The target was a ChrR-like cupin domain-containing protein from Actinomycetes.

Target sequence: MTDENSDVWVVQVDEVEAVEVAPGIRRRRLSTTEWASGWLYDFAPGAEWPEVDVHEGEERYYVVSGEFVDRGRRLGPGSYVVFAPGSRHQPRTDTGARMLGISILNR

Starting nanobody, numbered sequentially along the chain: QVQLVESGGGLVQAGGSLRLSCAASGISFGIYILAWYRQDPGKQRALVARIYEDLDTEYDDSVKGRFTISRDNAKNTVHLQMNSLKPEDTAVYYCNARHLMGGRQYWGQGTQVTVSS

Co-folded model of the target and the binder:
Amino acid sequence: MTDENSDVWVVQVDEVEAVEVAPGIRRRRLSTTEWASGWLYDFAPGAEWPEVDVHEGEERYYVVSGEFVDRGRRLGPGSYVVFAPGSRHQPRTDTGARMLGISILNR
Amino acid sequence: QVQLVESGGGLVQAGGSLRLSCAASGISFGIYILAWYRQDPGKQRALVARIYEDLDTEYDDSVKGRFTISRDNAKNTVHLQMNSLKPEDTAVYYCNARHLMGGRQYWGQGTQVTVSS
Repeated sequence: MTDENSDVWVVQVDEVEAVEVAPGIRRRRLSTTEWASGWLYDFAPGAEWPEVDVHEGEERYYVVSGEFVDRGRRLGPGSYVVFAPGSRHQPRTDTGARMLGISILNR
Repeated sequence: QVQLVESGGGLVQAGGSLRLSCAASGISFGIYILAWYRQDPGKQRALVARIYEDLDTEYDDSVKGRFTISRDNAKNTVHLQMNSLKPEDTAVYYCNARHLMGGRQYWGQGTQVTVSS
């Protein structure tokens, strides 16, 4: 989805079709600019990101619902998480969970 | 452990076609954004084509209408169909995979494409 006439982009998250990117993990791509990528993930109960993720740049996510287990922490709704460049994690959920996030590009 | 292997490069006459392929081991392409880059001597790698997990695509203006990127996550491959080749397309082409979460990148070793007039 591209808005060629604006320096402001608006996305209705519920109108973005989710794509299953791994078993039990669905992704919505909300925005991609040269500076950053915005996204939303839904993890089904028991889902785990299939690889250790290594952050090239800063990444942040907000837990919208459910609970993630990440970096040894239980992160419920309202958790705001910041990952520095070079950090590693492999999020999972026992119960199902949704996160909204941003990855900073080209750092 | 992680390995991206390009194939399909070579020498071709102007106006001809090549199909580049990249196969991965050690990662699952489903959680990656995939791309082909080119590199000219003394320059940084430049994006040629990118394909997202939702199959949305981006192309450099110089290749639009001539090149097509595609992916097959079940076979863990990405392809670049290169039609109507020009001498300016001569370069080393690299397969790239960028992790959807975190952005870590992997690169192939490159495959030479040479287009003669």

All structures and binding outcomes described here were computed predictions, not measurements.

## Round 1: Ser28, Gly102 and Arg104

Placing valine at the binder's Ser28, aspartate at Gly102 and phenylalanine at Arg104 made predicted binding far weaker than in the starting design, the first template. The variant had no reliable pose. In the template, the backbone of Gly102 in CDR3 hydrogen-bonded to the target's Asp53, Glu56 and Glu59. An aspartate among those acids may have been repelled, though the substitutions were not tested separately.

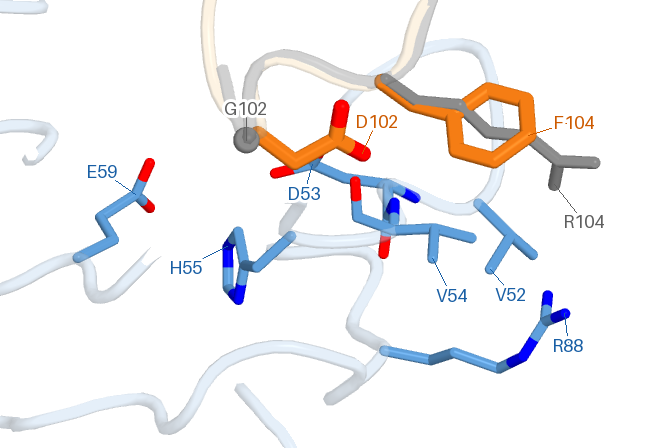
Aspartate for Gly102 and phenylalanine for Arg104, overlaid on the template's pose near target Asp53, Glu59 and Arg88, with old side chains gray, new ones orange and target residues blue. Here and below, any dashes link polar atoms that lie close in one sampled model; only those that persist from model to model count as bonds in the text.

## Round 2: Gly26, Leu100 and Gly102

Glutamine in place of Gly26, valine in place of Leu100 and isoleucine in place of Gly102 probably gave a much looser complex, with no dependable placement. Gly26 had made no lasting contact, whereas Leu100 had rested against the target's Val21 and Arg27. Isoleucine at 102 was uncharged, so crowding offered an explanation that could cover both rounds.

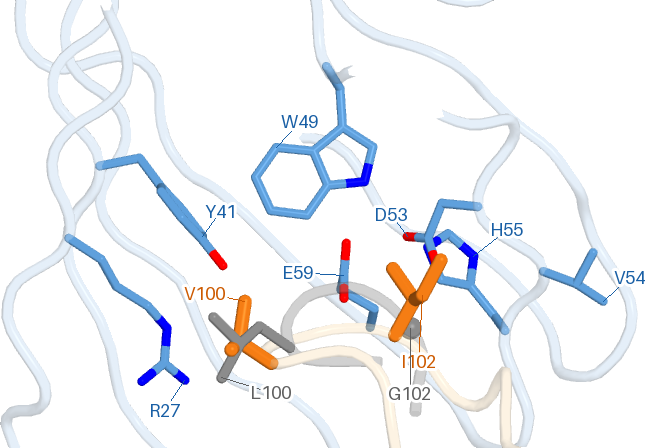
Isoleucine for Gly102 and valine for Leu100, overlaid on the template's pose near target Arg27, Tyr41 and Asp53.

## Round 3: Arg98 and His99

With glutamate in place of Arg98 and lysine in place of His99, the prediction was essentially no change in affinity. Position 98 gave up its salt bridge to the target's Glu56. Lys99 traded histidine's packing and hydrogen bonds with target Trp49 and Asp53 for salt bridges to target Glu51 and Asp53 and a hydrogen bond to the Val52 backbone. Gains and losses may have cancelled, and the template stayed.

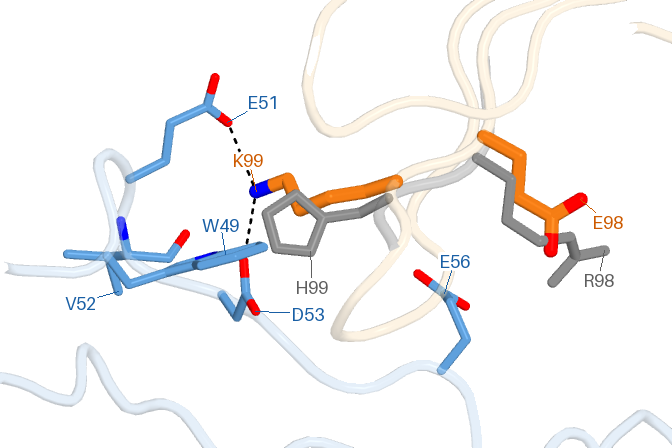
Lysine for His99 and glutamate for Arg98, with target Trp49, Glu51, Asp53 and Glu56.

## Round 4: Ile27, Asp56 and Leu100

The variant with leucine in place of Ile27, proline in place of Asp56 and serine in place of Leu100 was predicted to engage the target far less strongly. No credible pose emerged. Proline could not keep the salt bridge from the binder's Asp56 to the target's Arg29 and may have distorted CDR2, while serine offered less packing surface than leucine.

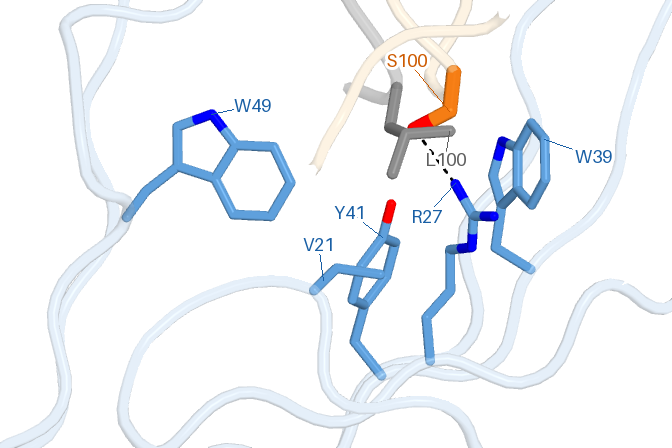
Serine for Leu100, with target Val21, Arg27, Tyr41 and Trp49.

## Round 5: Gly26 and Ile27

With asparagine in place of Gly26 and leucine in place of Ile27, affinity was estimated to be close to the template's. Both new residues only grazed the target's Glu51, as Ile27 had. This part of CDR1 seemed peripheral, making Leu27 an unlikely cause of the previous loss. The pair was not kept.

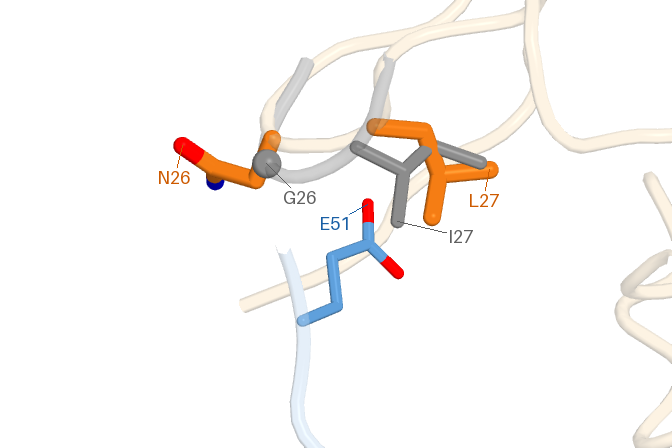
Leucine for Ile27 and asparagine for Gly26, beside target Glu51.

## Round 6: Tyr32, Met101 and Gly103

Methionine in place of Tyr32, leucine in place of Met101 and alanine in place of Gly103 weakened predicted binding sharply and left the pose uncertain. Tyr32 had hydrogen-bonded to the target's Glu51, a role methionine could not fill. Met101 had nestled against target Tyr41, Trp49, Asp53 and Pro91. Either change could have mattered.

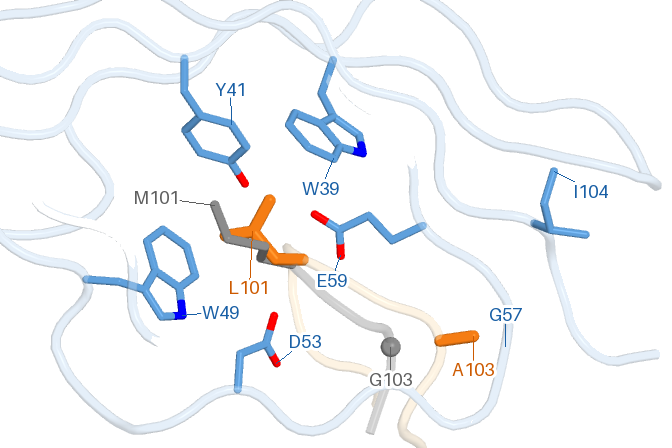
Leucine for Met101 and alanine for Gly103, with target Trp39, Tyr41, Trp49 and Asp53.

## Round 7: Tyr52 and Met101

Leucine in place of Tyr52 and valine in place of Met101 left predicted binding about level with the template's. Leu52 still lay against the target's Arg29 but no longer against Thr32, and Val101 exchanged methionine's contacts for target Ser103. Arg29 also switched its salt bridge from the binder's Asp56 to the binder's Glu53. Such rearrangement may have absorbed the losses. The template was unchanged.

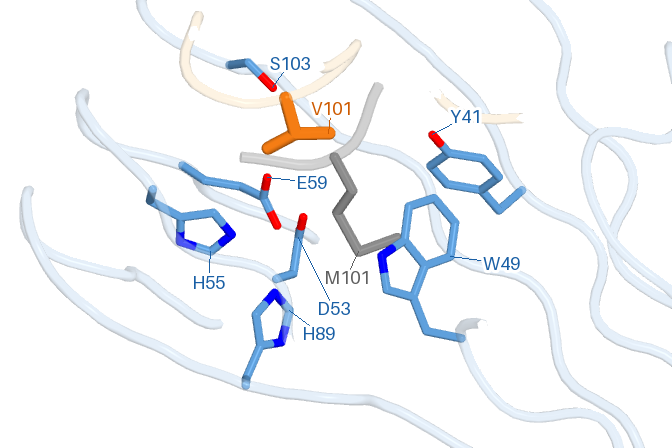
Valine for Met101, with target Tyr41, Trp49 and Ser103.

## Round 8: Glu53 and Arg98

Aspartate in place of the binder's Glu53 and glutamate in place of Arg98 brought a computed gain in affinity, and this variant became the template. The shorter acid kept its packing against the target's Val21 and Arg27 and its salt bridge to Arg27. Glu98 lost the bridge to target Glu56 and merely brushed Leu105. These contacts did not explain the gain.

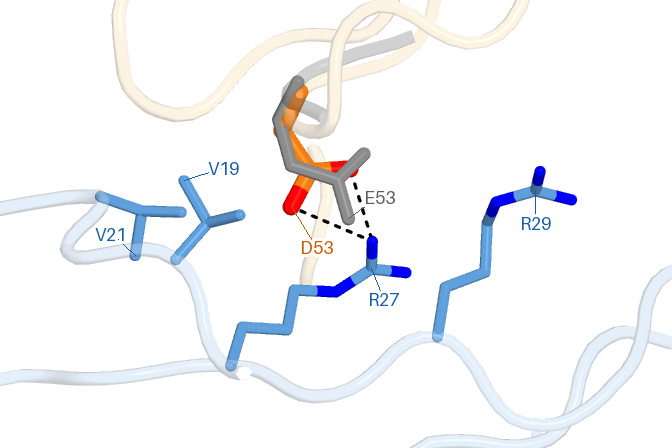
Aspartate for binder Glu53, with target Val21, Arg27 and Arg29.

## Round 9: Tyr52 and Asp54

With aspartate in place of Tyr52 and proline in place of Asp54, the binder was expected to engage much less strongly, and it had no trustworthy pose. Both positions had addressed the target's Arg29, the tyrosine by packing and the aspartate through a salt bridge. Moving the acid along CDR2 apparently could not make up for losing the ring and constraining the backbone.

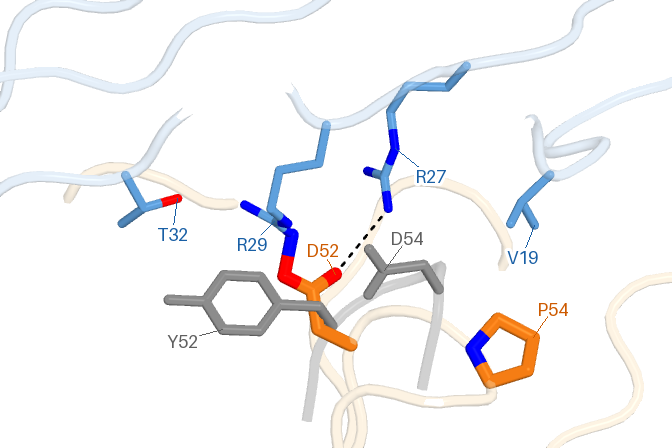
Aspartate for Tyr52 and proline for Asp54, with target Arg27, Arg29 and Thr32.

## Round 10: Ile27 and Gly103

Histidine in place of Ile27 and threonine in place of Gly103 raised the estimated affinity, and both were carried forward. His27 lay against the target's Glu51, as isoleucine had in this template. Thr103 reached lightly toward target Glu56, Gly57, Ser103 and Leu105, a wider patch than glycine had touched. That may have helped, although the binder's Ser28 lost its backbone hydrogen bond to Glu51 and Tyr32 stopped packing there.

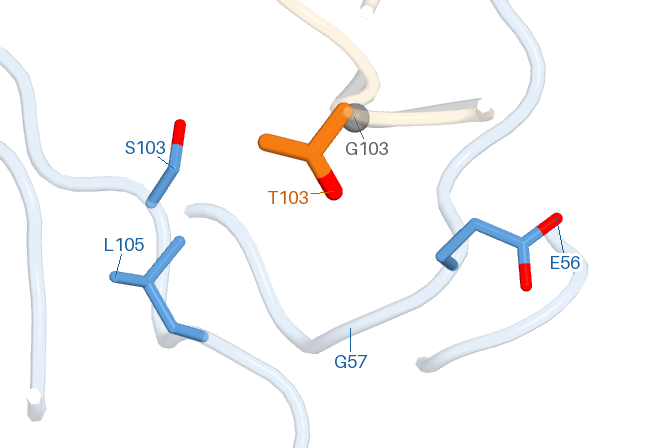
Threonine for Gly103, with target Glu56, Gly57, Ser103 and Leu105.

## Round 11: Tyr32 and Leu100

Lysine in place of Tyr32 and isoleucine in place of Leu100 made modelled binding much weaker, with no settled pose. Tyr32 had hydrogen-bonded to the target's Glu51, and Leu100 had fitted against target Val21, Arg27 and Trp49. A complementary charge and a leucine isomer looked reasonable as chemistry, but one or both may have had unsuitable geometry.

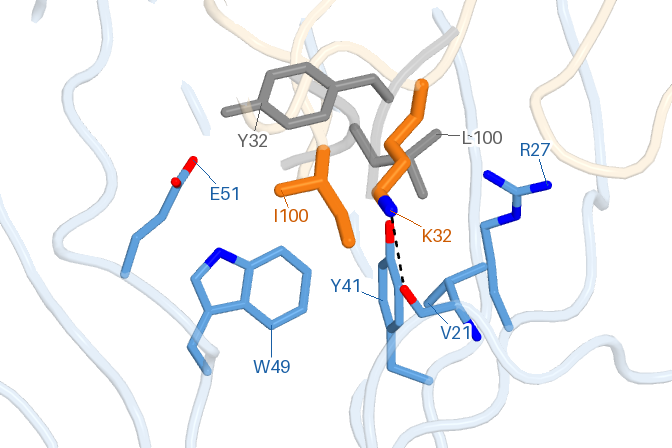
Isoleucine for Leu100 and lysine for Tyr32, with target Val21, Arg27, Trp49 and Glu51.

## Round 12: His99

Serine in place of His99 probably tightened binding, and the variant became the template. Histidine had packed against and hydrogen-bonded to the target's Trp49 and Asp53, whereas serine only skimmed target Glu51 and Asp53. This lone substitution thus helped despite giving up contacts. Perhaps a small polar residue let CDR3 settle more easily.

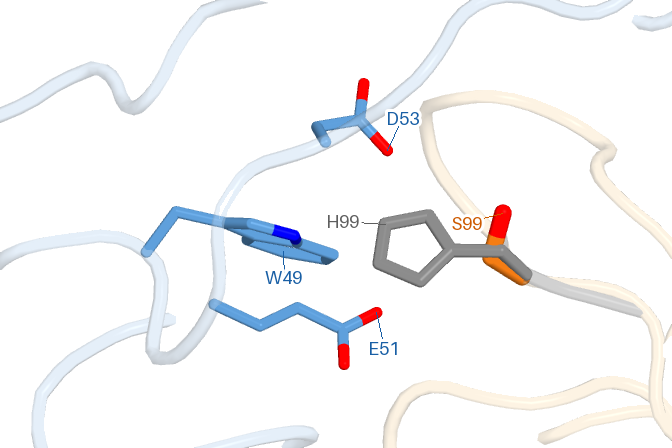
Serine for His99, with target Trp49, Glu51 and Asp53.

## Round 13: Asp54, Gly102 and Arg104

Serine in place of Asp54, with glutamate in place of both Gly102 and Arg104, produced a large predicted loss in affinity and no convincing pose. The serine removed a charge that had paired with the target's Arg29. Glu104 might have relieved the repulsion between Arg104 and target Arg88, but both glutamates were introduced near the acidic target residues Asp53 and Glu56.

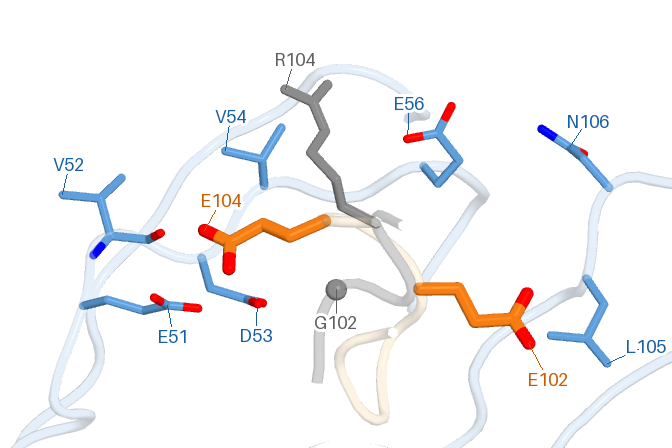
Glutamates for Gly102 and Arg104, overlaid on the template's pose near target Asp53, Val54 and Glu56.

## Round 14: Ile31 and Gly102

The binder with methionine in place of Ile31 and tyrosine in place of Gly102 engaged the target far less strongly in the prediction, and its position was unresolved. Ile31 had sat against the target's Val21, Trp49, Pro50 and Glu51. Acidic, aliphatic and aromatic replacements for Gly102 had now all accompanied large losses, suggesting little room there, though none was tried alone.

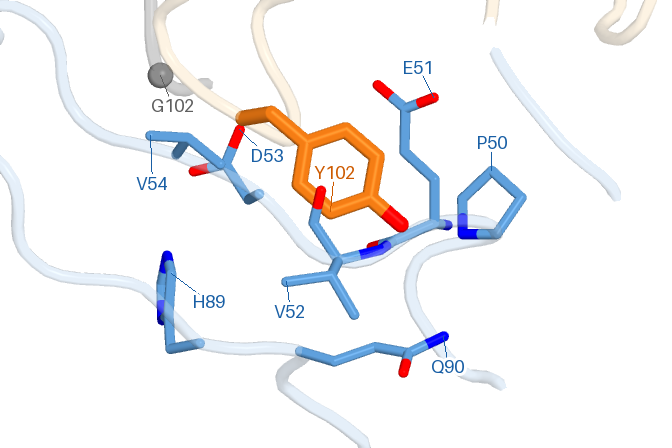
Tyrosine for Gly102, overlaid on the template's pose near target Glu51, Asp53 and Val54.

## Round 15: Ile31

With glutamate alone in place of Ile31, affinity was estimated to be far below the template's, and no pose could be trusted. This isolated the importance of that CDR1 position. The substitution put a negative charge against the target's nonpolar Val21, Trp49 and Pro50 and beside its Glu51, plausibly costing packing while adding repulsion.

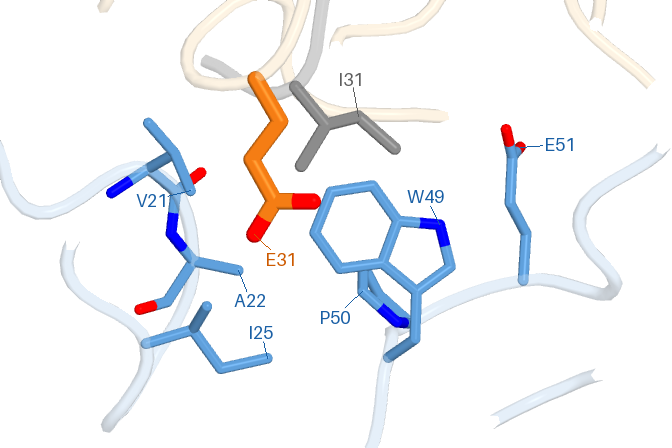
Glutamate for Ile31, overlaid on the template's pose near target Val21, Trp49, Pro50 and Glu51.

## Round 16: Gly30, Tyr52 and Thr103

Arginine in place of Gly30, phenylalanine in place of Tyr52 and glycine in place of Thr103 made predicted binding weaker. Arg30 gained packing on the target's Val21 and a hydrogen bond to the Glu20 backbone, while Phe52 preserved tyrosine's contacts with target Arg29 and Thr32. Gly103 retained only a faint touch on target Glu56. The loss was consistent with threonine having helped in round 10, without proving it.

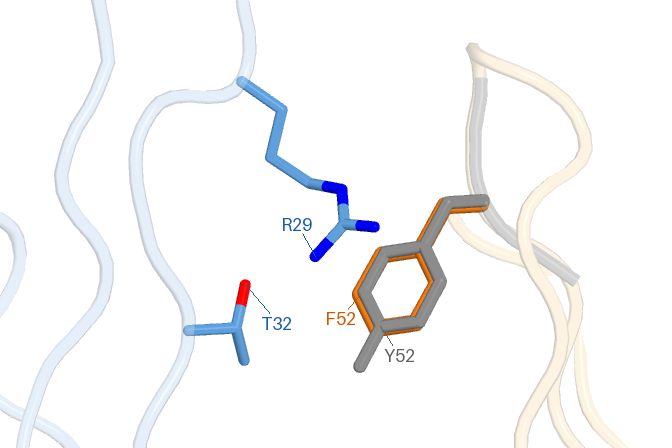
Phenylalanine for Tyr52, with target Arg29 and Thr32.

## Round 17: Ile31 and Tyr52

Phenylalanine in place of Ile31 and tryptophan in place of Tyr52 probably loosened binding greatly, leaving no well-defined pose. Both enlarged residues that had already lain against the target, Ile31 at the Val21 and Trp49 patch and Tyr52 at Arg29 and Thr32. Either ring may have been too bulky.

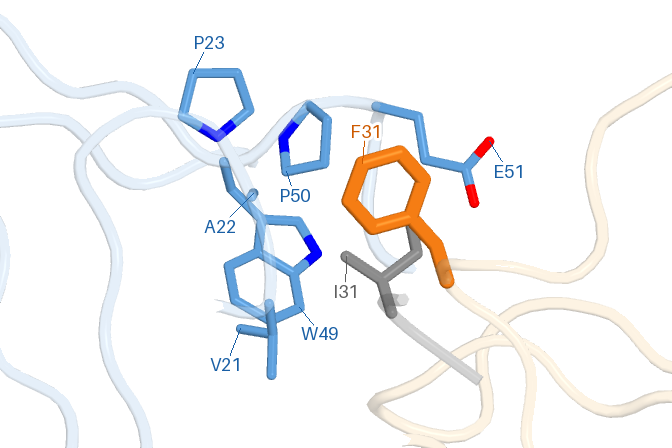
Phenylalanine for Ile31, with target Val21, Trp49, Pro50 and Glu51.

## Round 18: Tyr32 and Ser99

Phenylalanine in place of both Tyr32 and Ser99 gave a steep drop in computed affinity. Lacking the hydroxyl, Phe32 lost the hydrogen bond to the target's Glu51 and made no lasting contact. Phe99 pressed against Glu51, while the binder's Ile31 lost its packing on that residue and on target Val21. New hydrogen bonds from the binder's His27 and Gly102 apparently did not compensate.

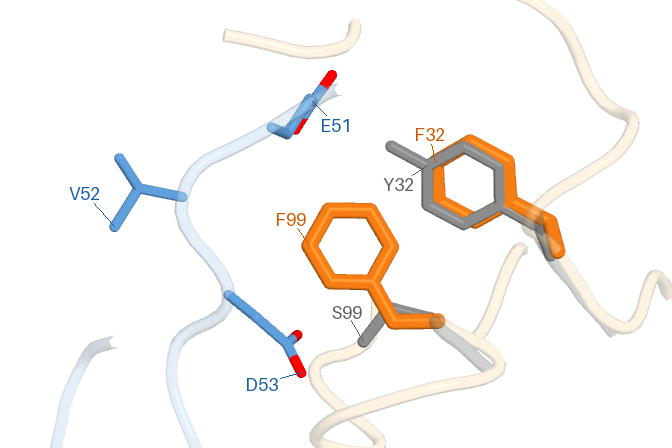
Phenylalanines for Ser99 and Tyr32, with target Glu51, Val52 and Asp53.

## Round 19: His27, Asp56 and Leu100

With isoleucine in place of His27, glutamate in place of the binder's Asp56 and threonine in place of Leu100, the variant was predicted to engage more strongly, and it became the template. Ile27 only grazed the target's Glu51, and position 56 lost its salt bridge to target Arg29. Thr100 gave up packing on target Val21 but kept it on Arg27, adding a backbone hydrogen bond to that arginine and a hydrogen bond to target Tyr41. The binder's Tyr32 regained packing on Glu51, and its Ser99 hydrogen-bonded to target Asp53.

Threonine's combination of a hydroxyl and a methyl may have suited this site, since valine, serine and isoleucine had each appeared in much weaker predictions. None of the four was tested alone.

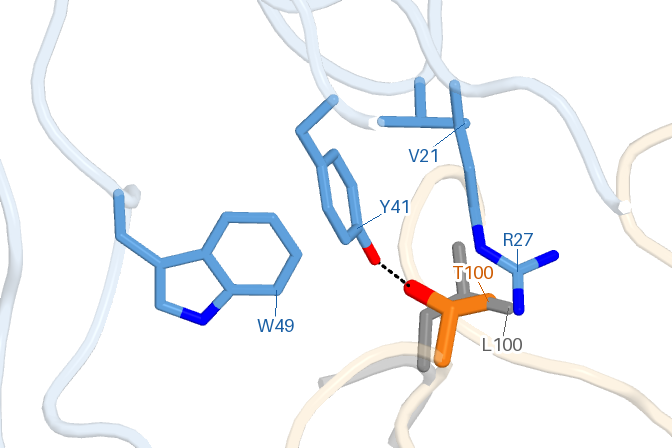
Threonine for Leu100, with target Val21, Arg27, Tyr41 and Trp49.

## The resulting design

The round 19 variant was the best overall, with a confidently modelled interface and predicted binding far stronger than at the start. It differed from the starting nanobody by Asp53, Glu56, Glu98, Ser99, Thr100 and Thr103.

Final sequence: QVQLVESGGGLVQAGGSLRLSCAASGISFGIYILAWYRQDPGKQRALVARIYDDLETEYDDSVKGRFTISRDNAKNTVHLQMNSLKPEDTAVYYCNAESTMGTRQYWGQGTQVTVSS

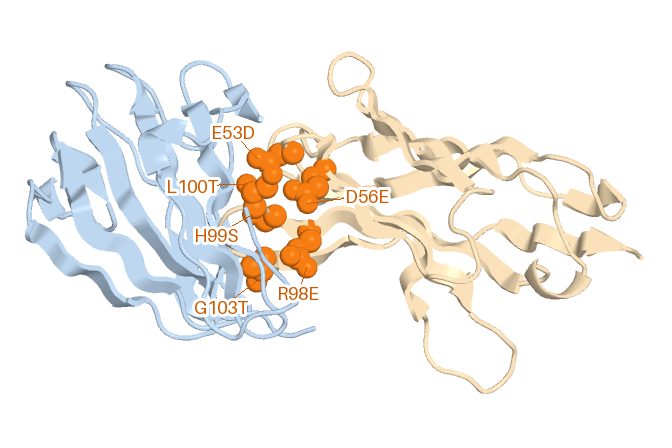
The whole final complex, with the target pale blue, the binder pale orange and side chains that differ from the start as orange spheres.

In CDR1, the predictions favored a compact hydrophobic Ile31 against the target's Val21, Trp49 and Pro50, and the Tyr32 hydroxyl toward target Glu51. In CDR2, they favored Tyr52 against target Arg29 and Thr32, with the binder's Asp53 and Asp54 pairing with target Arg27 and Arg29. The salt bridge from binder position 56 was dispensable.

In CDR3, they favored small polar residues at 99 and 100, hydrogen-bonding to target Asp53, Arg27 and Tyr41, and glycine at 102, whose backbone bonded to target Asp53 and Glu56. The binder's Glu98 ended up paired with target Arg107, and its Thr103 probably added useful light contact. Met101 lay among target Trp39, Tyr41 and Trp49, although valine was tolerated in one combination.

The clearest thing to avoid was an acid at binder position 31. On evidence from combined substitutions, the predictions also disfavored any side chain at 102, proline in CDR2, loss of the Tyr32 hydroxyl, and bulkier rings at 31, 52 or 99.